The target is an S-protein homolog from Phaseoleae, with this sequence: MRIGKGAMSGIGRSVLLLLWFMLLSTCNALGPETTVTVTNSLEGGPLLFLHCKSKDNDLGVQDLRPNASFSWKFGVNFFATTLFHCSFQWERVIHKFVIYDAERDADFCTRCRWIVKHDGPCLILSERKTNCFDWKPNQ

The starting nanobody, numbered sequentially along its chain, is: QLQLVESGGGLVQAGGSMRLSCAASGFDDNTAFGWHRQAPGKQRELVAKINYWGTKYDDSVKGRFTISRDNTKNTVYLQMNSLKVEDTAVYYCAASTLTSRGIKDYWGQGTQVTVSS

In silico complex, binder last:
Amino acid sequence: MRIGKGAMSGIGRSVLLLLWFMLLSTCNALGPETTVTVTNSLEGGPLLFLHCKSKDNDLGVQDLRPNASFSWKFGVNFFATTLFHCSFQWERVIHKFVIYDAERDADFCTRCRWIVKHDGPCLILSERKTNCFDWKPNQ
Amino acid sequence: QLQLVESGGGLVQAGGSMRLSCAASGFDDNTAFGWHRQAPGKQRELVAKINYWGTKYDDSVKGRFTISRDNTKNTVYLQMNSLKVEDTAVYYCAASTLTSRGIKDYWGQGTQVTVSS
Repeated sequence: MRIGKGAMSGIGRSVLLLLWFMLLSTCNALGPETTVTVTNSLEGGPLLFLHCKSKDNDLGVQDLRPNASFSWKFGVNFFATTLFHCSFQWERVIHKFVIYDAERDADFCTRCRWIVKHDGPCLILSERKTNCFDWKPNQ
Repeated sequence: QLQLVESGGGLVQAGGSMRLSCAASGFDDNTAFGWHRQAPGKQRELVAKINYWGTKYDDSVKGRFTISRDNTKNTVYLQMNSLKVEDTAVYYCAASTLTSRGIKDYWGQGTQVTVSS
């Protein structure tokens, strides 16, 4: 089950002032700020090159030493379409993973903490629950 | 074993109140819960949800309905006040968990709520 947002409707007389006021009042598309953090937890301590992008933002390549982290903040838009995808490169290995997808993640974390391991990225959901993903073969 | 069992539905007069319960066995604290409803001839729609951010309500029930969760009883509630005839529907409890393969949804069998004028 995915919980979506209702559509806005209706245009009437005095439309320009009401639309302007409603746009100012409905900046609630800027919900609580979401933070994604990616930590290099690779076994053996290699340098991790992290490159994350969304539709509108390229966050640049980040050189993460062992146990170093990169964090960024964003608002989840009204339609819950925010998506960040990243490449993860160490030594001669490169993987790609969708690190944030509002449809997948928005109901489960606002501080989405990821640790990157050799076998895949893991989302820390609580002090006792971590959800690990496998890298796809041949990536 | 993961199960959702709704109870508390029935017949109520307009303006009255009713509390729906959802026994949610086997789910952990990271589960998102919601109530949906389906009126005759209409599509199932979200009524309320409770998740990491807190609670969210459909505009048609805001201020009248309250979703809550009691972790000690593993139960999710929907308190419905100031009921209207248009609230008549089958109400479904729903749960979502995040797995390594994505979101997995669970649904109860539903409970009928009928509001008479």

All structures, and the outcomes judged from their interfaces, are computed rather than measured.

The first candidate carries L98Y in CDR3. In the parent sequence, L98 rests against target R104 and F108, and its backbone forms a hydrogen bond to target N131. Computed binding goes down. The prediction gives no reliable placement for this candidate, so its contacts are uncertain. Tyrosine is longer and more rigid than leucine, and it may not fit the same space.

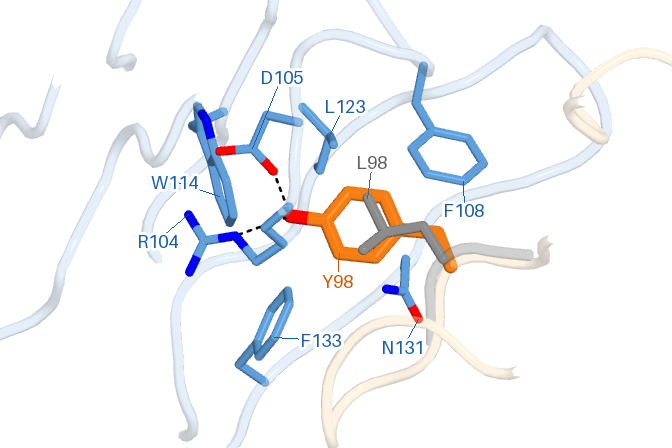
L98Y is shown near target R104, F108 and N131, with the old side chain in gray, the new one in orange and target residues in blue. Throughout, dashed lines are the polar contacts of just the one model drawn; the text counts only contacts that most of the models share.

The edit S100I replaces a CDR3 serine that only brushes target N131, C132 and F133. Predicted affinity is lower, and the binder has no well-defined position on the target. A bulky, branched side chain may crowd this target strand or alter the shape of the binder's loop.

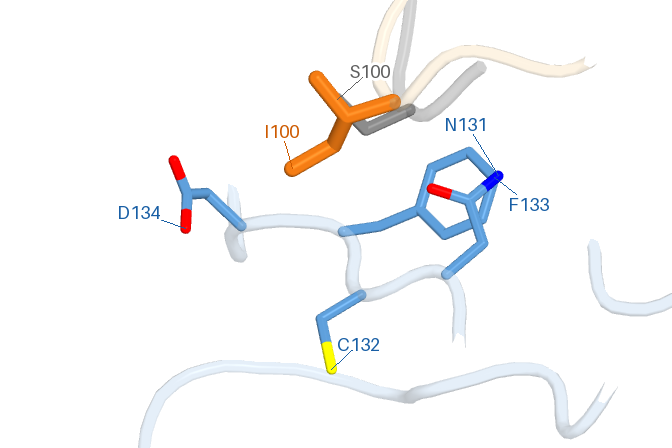
S100I is overlaid on the parent's pose beside target N131, C132 and F133.

The next candidate combines K49L in CDR2 with I103E in CDR3. K49 forms a salt bridge with target D107, while I103 lies against target R104 and F108. This candidate is expected to be a weaker binder, and its modelled arrangement is uncertain. The pair removes a positive charge and adds a negative one near acidic target residues, a plausible penalty, though this comparison cannot separate the two edits.

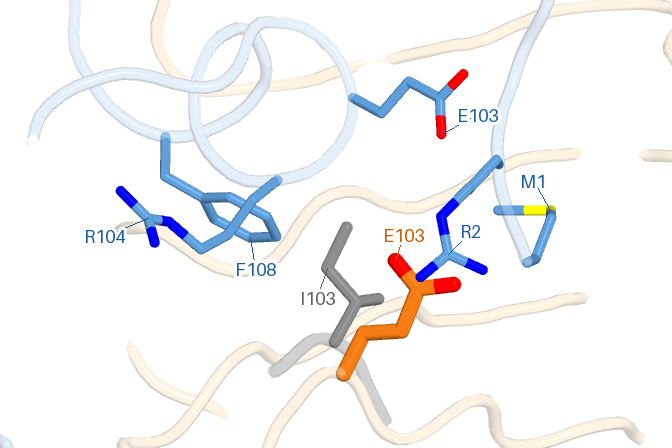
Binder edit I103E is overlaid on the parent's pose near target E103, R104 and F108.

T99L changes a CDR3 threonine that makes only light contact with target N131 and F133. Computed binding goes down. No dependable complex emerges, and the threonine's marginal contacts do not explain the result.

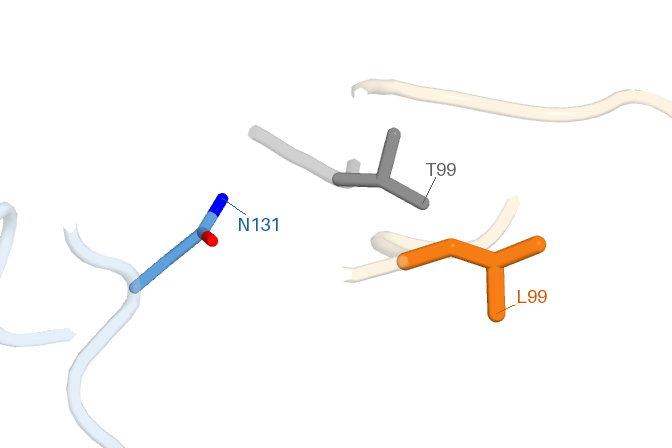
T99L is laid onto the parent's pose next to target N131.

In CDR1, A32Y puts a large aromatic ring in place of a methyl group that grazes target D107 and F108. The candidate has lower predicted affinity. Its contacts cannot be read with confidence, but there may be too little room for tyrosine so close to this target loop.

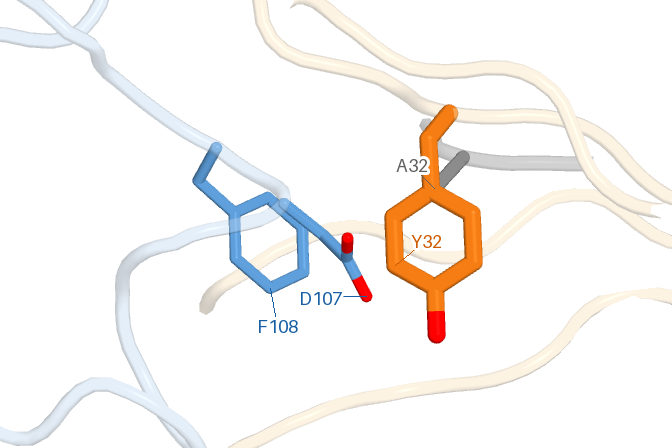
A32Y is shown with target D107 and F108.

G34V, also in CDR1, replaces a glycine that has no consistent contact with the target. The result is expected to be a weaker binder, with no settled position in the model. Glycine fits tight spaces and allows backbone shapes that valine disfavors, so the cost may arise within the nanobody itself.

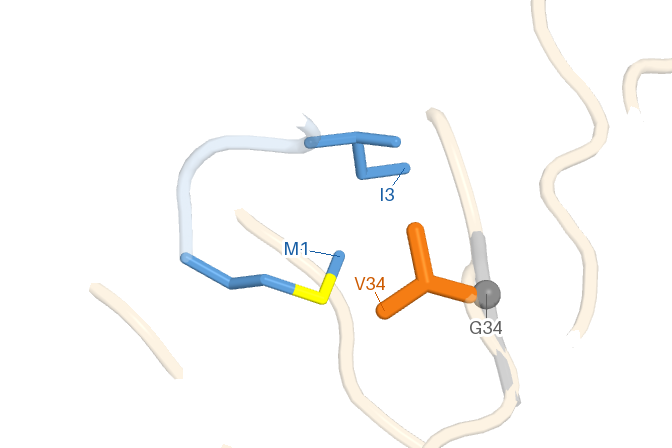
G34V is superimposed on the parent's pose, with target M1 and I3 drawn.

Another candidate pairs A95P with L98F in CDR3. A95 makes no lasting target contact, whereas L98 meets target R104 and F108 and hydrogen-bonds through its backbone to target N131. Computed binding goes down, and the placement is again unreliable. Proline could distort the base of the loop, or phenylalanine could fit poorly, as proposed for tyrosine. Neither edit can be singled out, and the starting design remains the parent sequence.

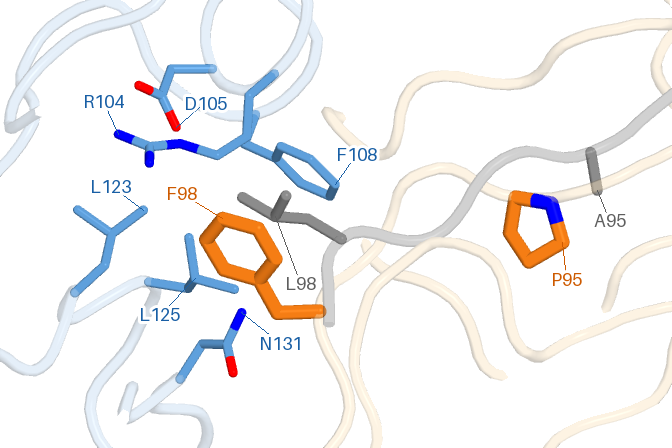
L98F and A95P are shown with target residues including R104, F108 and N131.

S96Y enlarges a CDR3 serine that lightly touches target F108. Predicted affinity is much higher, and this candidate becomes the parent sequence. Y96 still makes only slight contact with F108, and binder L98 loses its backbone hydrogen bond to target N131, so the contacts do not account for so large a gain. One possibility is that the ring helps hold CDR3 in a shape that suits the target.

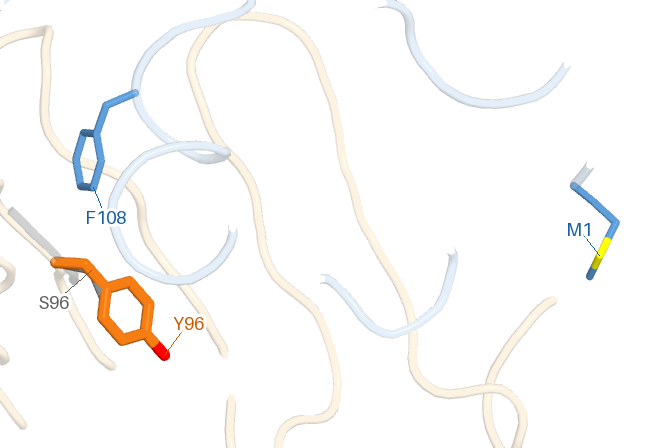
S96Y is shown with target M1 and F108.

With Y96 in place, the next edit is T99N. In this parent sequence, the backbone of T99 forms a hydrogen bond to target N131. Computed binding goes down, so threonine stays. N99 keeps the same bond, which leaves the decline unexplained by contacts. Since leucine also fares worse here, threonine's branching close to the backbone may help set the loop's shape.

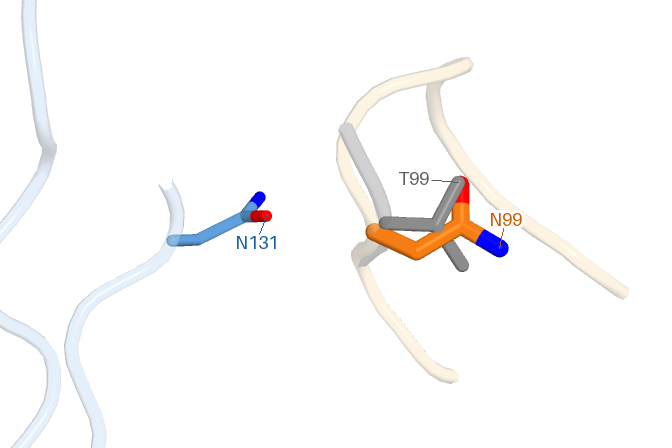
T99N is shown beside target N131.

N51S shortens a CDR2 asparagine that both presses against target D107 and hydrogen-bonds to it. Predicted affinity is about the same, and the parent sequence keeps N51. Serine remains in contact with D107 but loses the hydrogen bond. That bond may contribute little overall, as often happens when water can satisfy the same polar groups.

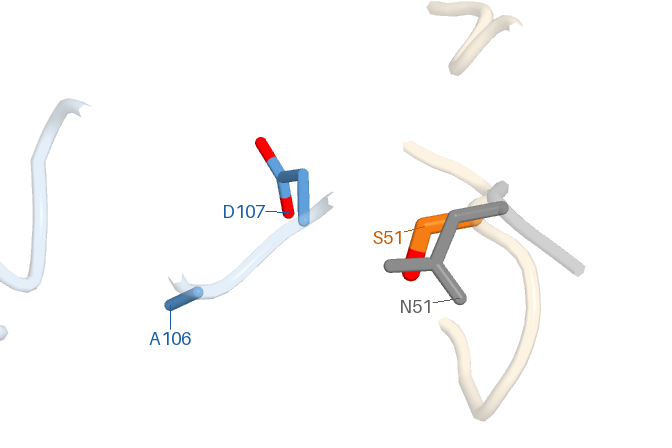
N51S is shown with target A106 and D107.

Y96W exchanges one aromatic residue for another at the position that skims target F108. Computed binding is essentially unchanged, and Y96 is retained. Tryptophan touches F108 just as lightly, while binder K49 loses its close packing with target D107. The similar results for tyrosine and tryptophan suggest that a large ring matters more here than tyrosine's hydroxyl group.

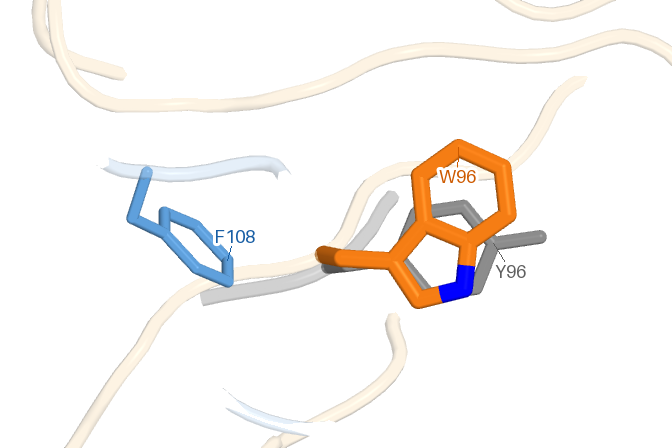
Y96W is shown next to target F108.

I103E now appears on its own, replacing the binder isoleucine that lies against target R104 and F108. This candidate is expected to be a much weaker binder and is set aside. The model cannot place it reliably. Glutamate offers less nonpolar surface to F108, and although it might pair with R104, it also brings negative charge toward target E103 and D107. Repulsion from those acidic residues is a plausible cause.

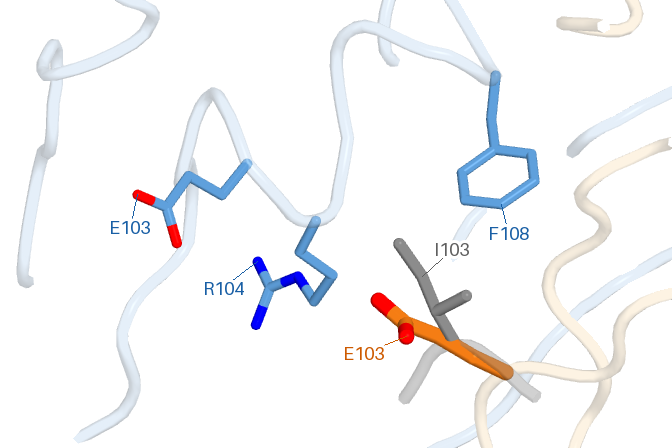
Binder edit I103E is shown among target E103, R104 and F108.

L98Q substitutes a polar side chain of similar size for the leucine nestled against target R104 and F108. Predicted affinity is much lower, so L98 stays. There is no trustworthy structure from which to read new contacts, but burying an amide beside a phenyl ring may be costly. Taken with the aromatic replacements, this suggests that the site favors both leucine's shape and its nonpolar character.

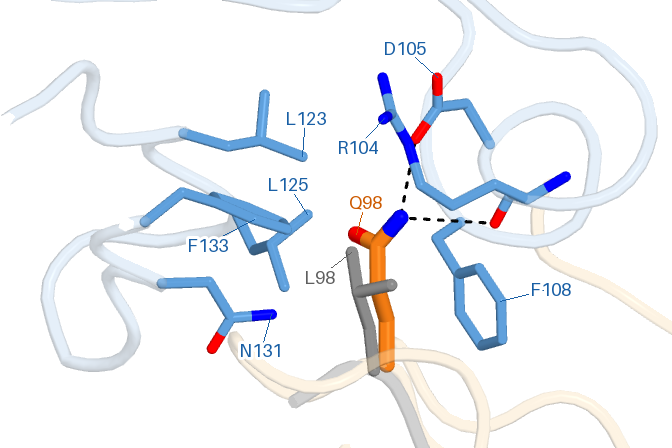
L98Q is shown with target residues including R104, F108, L123 and L125.

Y52V replaces a CDR2 tyrosine that has no persistent contact with the target. Computed binding goes up, and V52 joins Y96 in the parent sequence. The valine sits against target D107, F108 and C109, and its backbone forms a hydrogen bond with the backbone of D107. Neighboring binder residue W53 gives up contact with target C109, while gaining contact with target P32 and a hydrogen bond to the backbone of target A106. The smaller side chain probably lets CDR2 settle closer to the target loop.

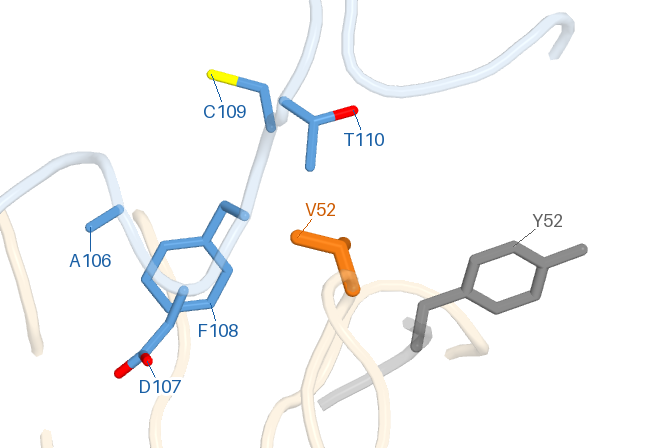
Y52V is shown along the target segment from A106 to T110.

W53S and I103R are then made together. W53 contacts target P32 and T110 and hydrogen-bonds to the backbone of target A106, while I103 leans on target R104 and F108. The candidate is expected to be a stronger binder, and both edits are carried forward. S53 only grazes T110. Binder R103 keeps the contact with R104, forms a salt bridge with target D107 and hydrogen-bonds to the backbone of target E103. Elsewhere, binder Y96 now packs against F108, and binder A32 loses its packing with D107. Arginine's charge plausibly suits this acidic patch, consistent with the opposite result for glutamate, but neither edit is tested alone, so the gain belongs to the pair.

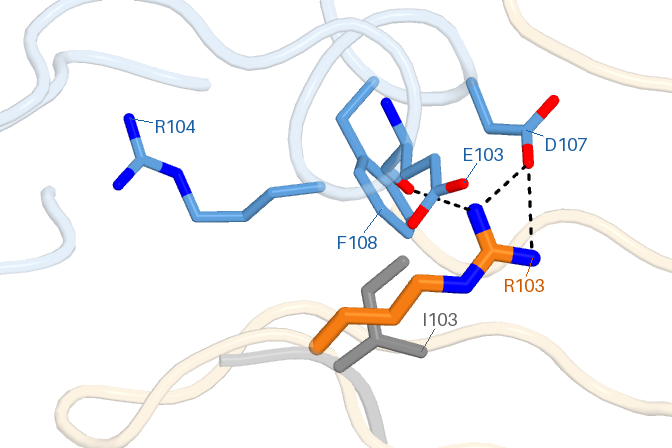
Binder edit I103R is shown with target E103, R104, D107 and F108.

The best design of the series carries Y52V, W53S, S96Y and I103R. Its predicted affinity is much higher than that of the starting design, and its interface is modelled with confidence. Its sequence is: QLQLVESGGGLVQAGGSMRLSCAASGFDDNTAFGWHRQAPGKQRELVAKINVSGTKYDDSVKGRFTISRDNTKNTVYLQMNSLKVEDTAVYYCAAYTLTSRGRKDYWGQGTQVTVSS

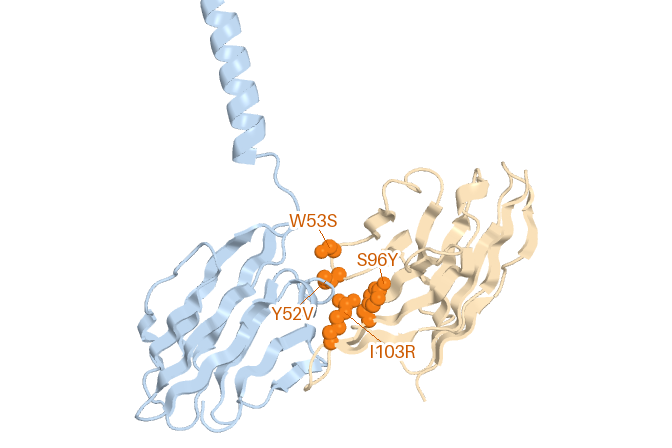
The whole final complex is shown with the target in pale blue, the binder in pale orange and the side chains that differ from the start as orange spheres.

The predictions favor a binder that surrounds target D107 with polar partners and covers target F108 with nonpolar ones. Around D107, binder K49 and R103 supply positive charge, a compact valine at 52 accompanies a hydrogen bond between the backbones, and position 51 accepts either asparagine or serine. At F108, the preferred partners are leucine at binder position 98 and a large aromatic residue at 96, although direct contact alone does not explain the ring's benefit. Along the nearby target strand, binder T99 and S100 form backbone hydrogen bonds to N131, while target K129 forms a salt bridge with binder D28 and rests against binder N30. Tryptophan at binder position 53 is dispensable, at least alongside R103.

The predictions most strongly disfavor glutamate at binder position 103 and polar glutamine at 98. They also argue against an aromatic ring at 98, against exchanging T99 for leucine or asparagine, and against the bulkier residues tried at binder positions 32, 34 and 100, where small side chains are favored.